The target, a DUF3303 domain-containing protein from Pseudonocardia, had the sequence MLWYCRYKWHSHTTVDALRTRILEQDAAGTNHPERIRGWYDLAGGGAGFMLIDTDEPRELTDMLQPYMDLLTWDVHAVYEQPSYEAIVESFRQRATAE

The starting minibinder had the sequence SGEYYLLRKTEELDSGDTVEVVIIYEYDEDEDKYTYVAYGASSDNYSIAVEEAKDMTFEELLDLMEAVMEELKAQ

A model of the two together, with the target as the first chain:
Amino acid sequence: MLWYCRYKWHSHTTVDALRTRILEQDAAGTNHPERIRGWYDLAGGGAGFMLIDTDEPRELTDMLQPYMDLLTWDVHAVYEQPSYEAIVESFRQRATAE
Amino acid sequence: SGEYYLLRKTEELDSGDTVEVVIIYEYDEDEDKYTYVAYGASSDNYSIAVEEAKDMTFEELLDLMEAVMEELKAQ
Repeated sequence: MLWYCRYKWHSHTTVDALRTRILEQDAAGTNHPERIRGWYDLAGGGAGFMLIDTDEPRELTDMLQPYMDLLTWDVHAVYEQPSYEAIVESFRQRATAE
Repeated sequence: SGEYYLLRKTEELDSGDTVEVVIIYEYDEDEDKYTYVAYGASSDNYSIAVEEAKDMTFEELLDLMEAVMEELKAQ
């Protein structure tokens, strides 16, 4: 199952604090980098989102909760569409069938 | 609110770097309406997110994906 995990930094969260936490959780084995399908930071900083692929709710909790003093999470299940090329081809087929 | 969806496009640059764009959107079946929620764009060396709540047609979402991909390739 794919999860859209939006985050926003708390007002006092710093780059150094977040980087240090990431290293600590990597050493603890709770980051599960193999589950991360994407990680996108807002261009101005202070927010972004991750795409996490897991069927285990405990694993998602382990990945996100260690950061809740630094970040606020907003989490949604998401359905990945077929590739862009496949969608465009599907549209062409629907247009010719009409 | 409706279901959340992800659309992904990946391309390889002449440099050998891979670039990728993902668009997150919400679809309302009752109104047949798409709401753009966010995109993420990345290469081997960096990633960025842009967030916005904006009603779009699906064709406009595809146009957004193309525009973001072109901008990313120009860097």

The site spanned the target's sheet, neighbouring loops and a helix. The binder's first strand paired with target Y79 and Q81, its fourth strand paired with target D41, and its helix lay against target Y84, I87 and F91. All structures and outcomes were computed, not measured, with each swap's effect inferred from the predicted interface. Each variant was compared with the parent sequence, the best design up to that point, and every swap refers to the binder.

Per the model, A38→G/A49→W probably impaired recognition of the target. Glycine gave up the contact of A38 with target F49. Tryptophan kept the fourth strand's backbone hydrogen bond to target D41 and reached target R6, A47 and G48, but binder V22 lost target L51. Either swap could have been responsible.

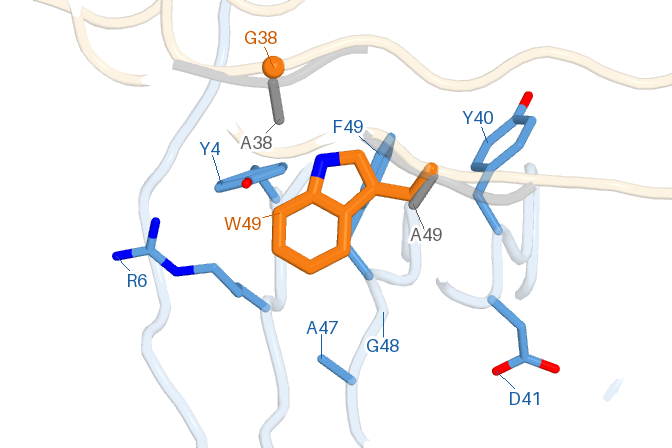
A38→G/A49→W near target Y4, R6, Y40, D41 and A47–F49, with old side chains gray, new ones orange and target residues blue. Here and below, any dashes link polar atoms that lie close in one sampled model; the text goes by what most predictions agree on, which may be fewer bonds.

With K9→R/A49→T, predicted binding was comparable to the parent's. Arginine traded the lysine's salt bridge with target E85 for a hydrogen bond to target Y84. Threonine touched only target L42, losing the D41 backbone bond. Gains and losses may have balanced, and the parent was retained.

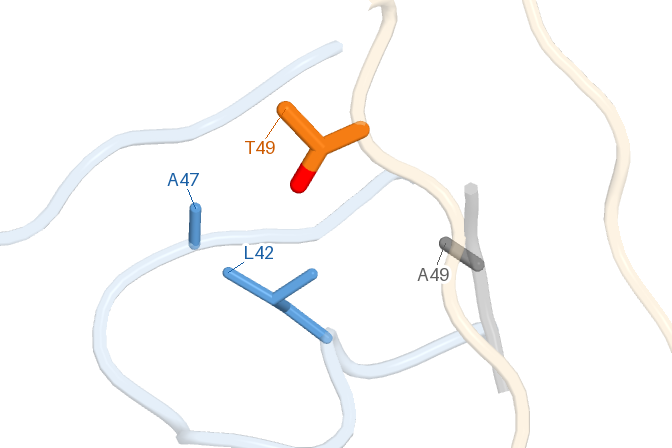
A49→T near target L42 and A47, with the old binder laid onto the new pose.

Carrying M69→F, the binder formed a stronger predicted interaction and became the parent. Neither side chain at this helix position made steady target contact, although binder R8 gained a backbone hydrogen bond to target Y84. The effect was presumably indirect, perhaps through packing within the binder.

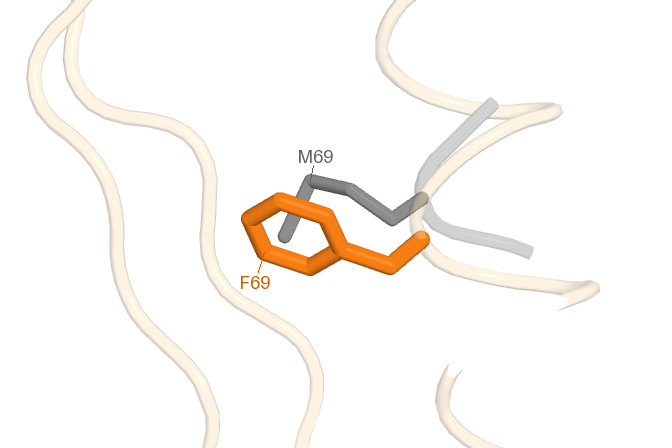
M69→F, with no target residue close enough to be drawn.

The model suggested that Y5→N left recognition intact. The first-strand tyrosine had rested against target Y79 and Q81, whereas asparagine hydrogen-bonded to Q81. An aromatic ring appeared dispensable here, but the swap was not carried forward.

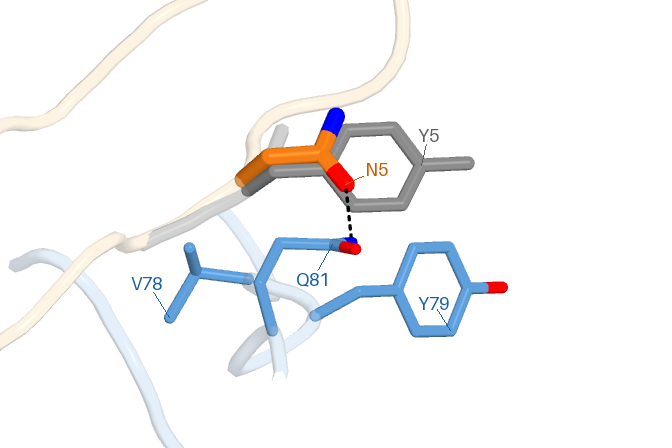
Y5→N near target V78, Y79 and Q81.

After L62→F, binding was expected to be poorer. This helix leucine had nestled against target Y84, I87 and F91, and phenylalanine exchanged F91 for V88. Binder R8 lost its bond to target Y84, and binder K9 its salt bridge, suggesting that the larger ring disturbed the fit along the target helix.

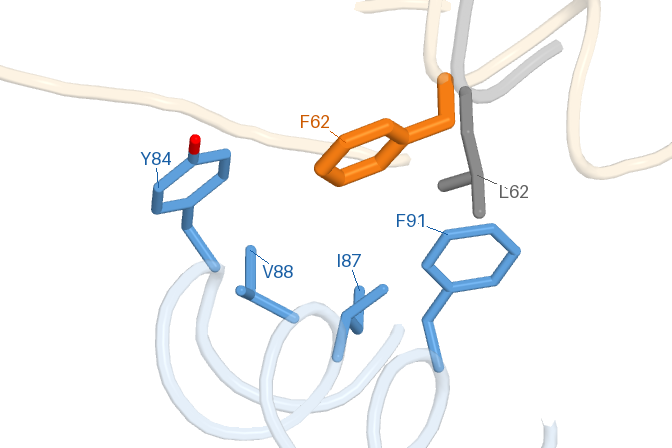
L62→F near target Y84, I87, V88 and F91.

With E3→V/E51→Q, the modelled interaction was weaker than the parent's. Valine still touched target Y79, as E3 had. On the fourth strand, glutamine hydrogen-bonded to target Y4 and the G48 backbone but forfeited the salt bridge with target R6. The missing charge was a plausible cause, though it was not tested alone.

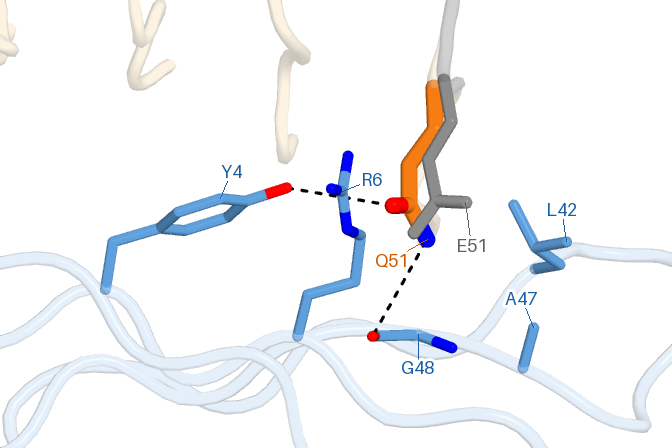
E51→Q near target Y4, R6, L42, A47 and G48.

According to the model, A49→T/L62→E severely impaired recognition. Threonine made no steady contact, and glutamate abandoned target Y84, I87 and F91 for V88 and a salt bridge with R92. Since A49→T had been tolerated in another pairing, suspicion fell on placing a charge against a hydrophobic patch.

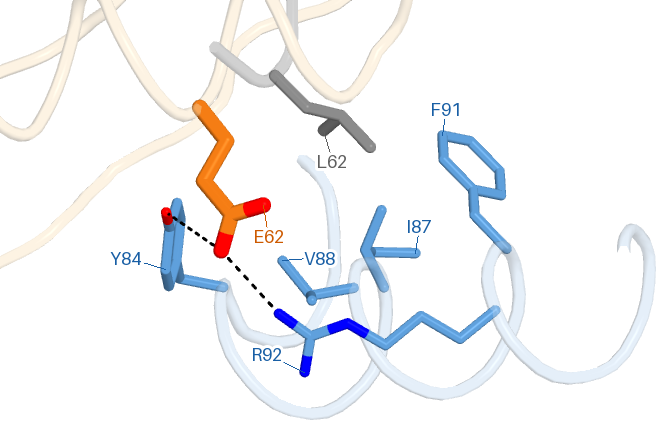
L62→E near target Y84, I87, V88, F91 and R92.

Given A49→S/M65→Q, binding was likely to be far poorer. Serine added hydrogen bonds to the target backbone at Y40, L42 and A43. However, glutamine lost the methionine's contact with target Y84, and binder R8 and K9 let go of that residue too. The new bonds apparently could not make up for an uncovered tyrosine.

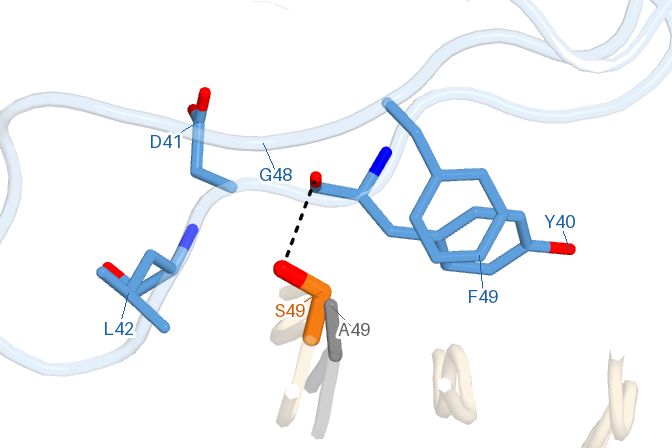
A49→S near target Y40, D41, L42, G48 and F49.

Bearing A41→M/A49→Y, the binder interacted more weakly in the prediction. Position 41 only grazed target Y40 before and after. Tyrosine kept the alanine's contacts and added target G48, but binder V22, I48 and E51 each lost packing. As with tryptophan, bulk at position 49 may have displaced neighbours.

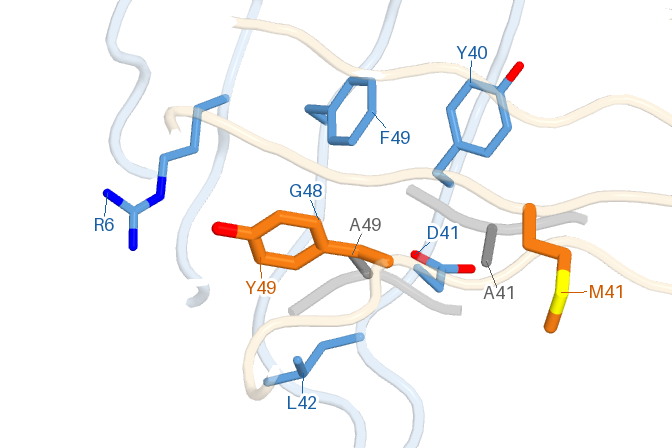
A41→M/A49→Y near target R6, Y40, D41, L42, G48 and F49.

The model indicated that L6→E/L62→Q greatly impaired recognition. First-strand L6 had lain against target L51 and E80 while bonding to the backbone of Y79 and Q81. Neither polar replacement held any steady contact, and the binder shifted position. Two hydrophobic anchors had gone together, and a glutamate near target E80 might also have been repelled.

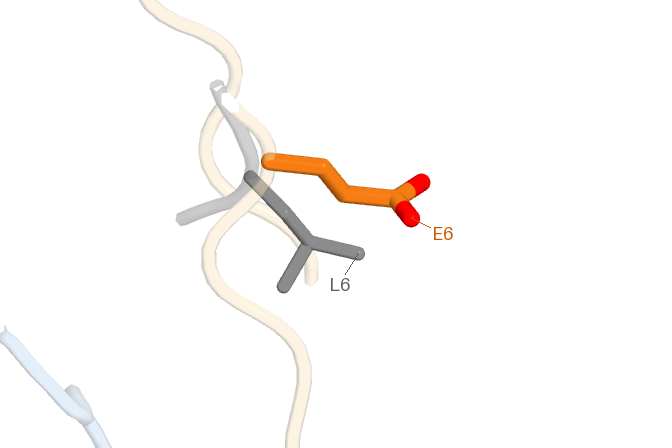
L6→E, with the old binder laid onto the new pose and no target residue close enough to be drawn.

With Y4→W, expected binding was comparable to the parent's. Tryptophan preserved the packing against target Y4, H76 and V78 and the backbone bond to Y79, adding a hydrogen bond to H76. Either aromatic seemed to fit, and the parent stood.

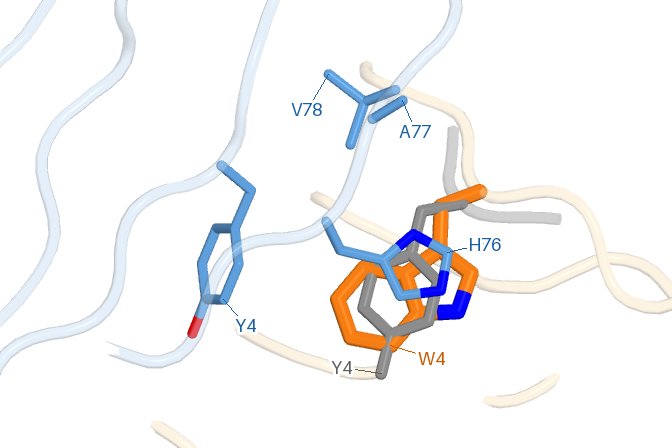
Y4→W near target Y4, H76, A77 and V78.

Carrying E3→D/L6→F, the binder formed a far weaker predicted interaction. Aspartate still touched target Y79, and phenylalanine kept the leucine's contacts while adding target L2 and V78. Further along the strand, though, binder R8 and K9 lost their bonds to target Y84 and E85. The ring may have been too large, although the swaps were not separated.

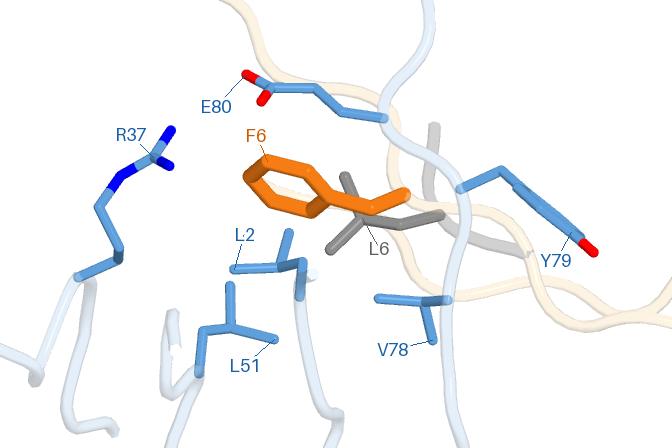
L6→F near target L2, R37, L51 and V78–E80.

Per the model, T10→S/Y39→L probably enhanced recognition, and this variant became the parent. Before and after, these positions only brushed target E85 and F49, respectively. Binder A38 and E66 gained packing against target Y4 and Y84, while binder I24 lost target F49. These small shifts did not clearly explain the gain.

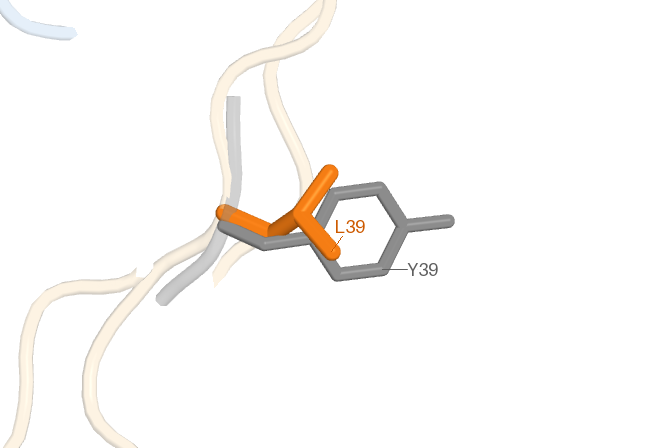
Y39→L, with no target residue close enough to be drawn.

After A49→G/D55→E, binding was expected to be better, and both swaps were carried forward. Glycine shed the alanine's packing but kept the backbone bond to target D41, and binder E51 gained a hydrogen bond to target Y4. Position 55 made no steady contact in either form. Losing the methyl group may have let the strand settle, but neither swap could be credited alone.

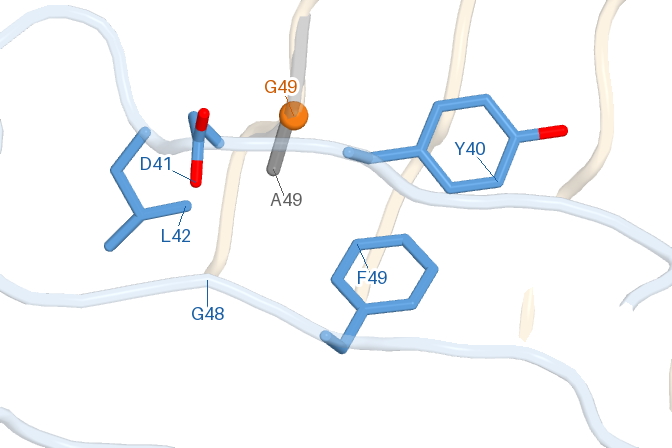
A49→G near target Y40, D41, L42, G48 and F49.

With S42→G/G49→I, the computed interaction was weaker than the parent's. Position 42 lost its faint contact with target Y40. Isoleucine lost the D41 backbone bond, and binder S47 and E51 lost hydrogen bonds to target W39 and Y4. As with threonine, a side chain branched near the backbone seemed to hinder strand pairing, although the threonine had once been tolerated.

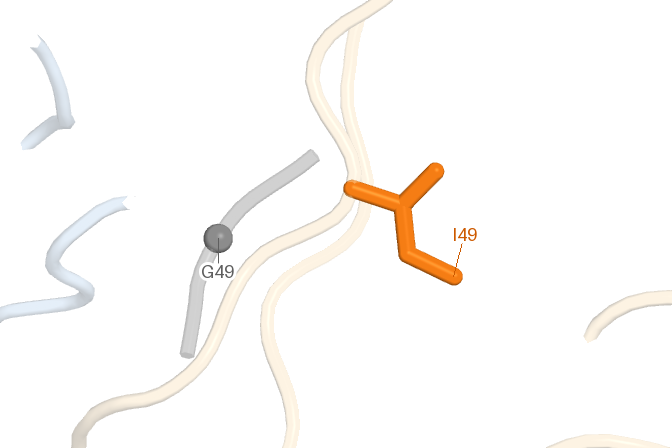
G49→I, with the old binder laid onto the new pose and no target residue close enough to be drawn.

The model suggested that L6→I/V50→Y impaired recognition. Isoleucine kept the backbone pairing but exchanged target L51 for L2 and V78, and binder R8 again lost its bond to target Y84. Position 50 remained marginal to target L42 and F49. Leucine's shape may have mattered as well as its hydrophobicity, though the tyrosine could have contributed.

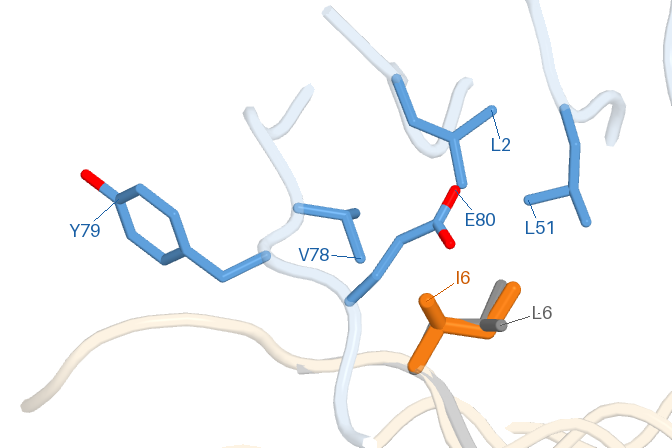
L6→I near target L2, L51 and V78–E80.

Given E51→P, binding was likely to be poorer. The salt bridge with target R6, the hydrogen bond to target Y4 and the packing against target L42 all disappeared. Proline lacks both a charge and a backbone NH, so it may have distorted the strand as well as removing these contacts.

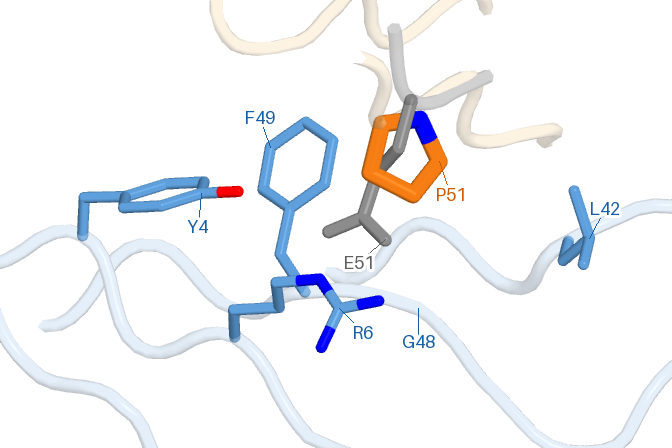
E51→P near target Y4, R6, L42, G48 and F49.

The best design carried T10→S/Y39→L/A49→G/D55→E/M69→F and was predicted to bind far better than the start, with a confidently modelled interface. Its sequence was SGEYYLLRKSEELDSGDTVEVVIIYEYDEDEDKYTYVALGASSDNYSIGVEEAKEMTFEELLDLMEAVFEELKAQ

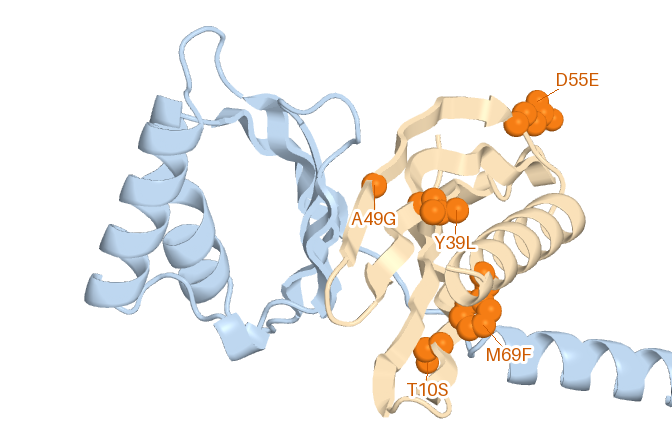
The whole final complex, with the target pale blue, the binder pale orange and side chains that differ from the start as orange spheres.

The predictions favored a binder that paired backbones with the target at two places: positions 4 and 6 with target Y79 and Q81, and position 49 with target D41. They favored an aromatic at 4, leucine at 6 against target L51, glycine or alanine at 49, and glutamate at 51 facing target R6. The target's helical patch of Y84, I87 and F91 was best covered by hydrophobic F58, L62 and M65, with binder R8 and K9 pairing with target E80 and E85 nearby. Although most were tested only in pairs, the changes to avoid appeared to be large rings at 6, 49 or 62, polar side chains at 6, 62 or 65, and loss of the charge at 51. Positions with little or no target contact also deserved attention, since every predicted improvement involved one.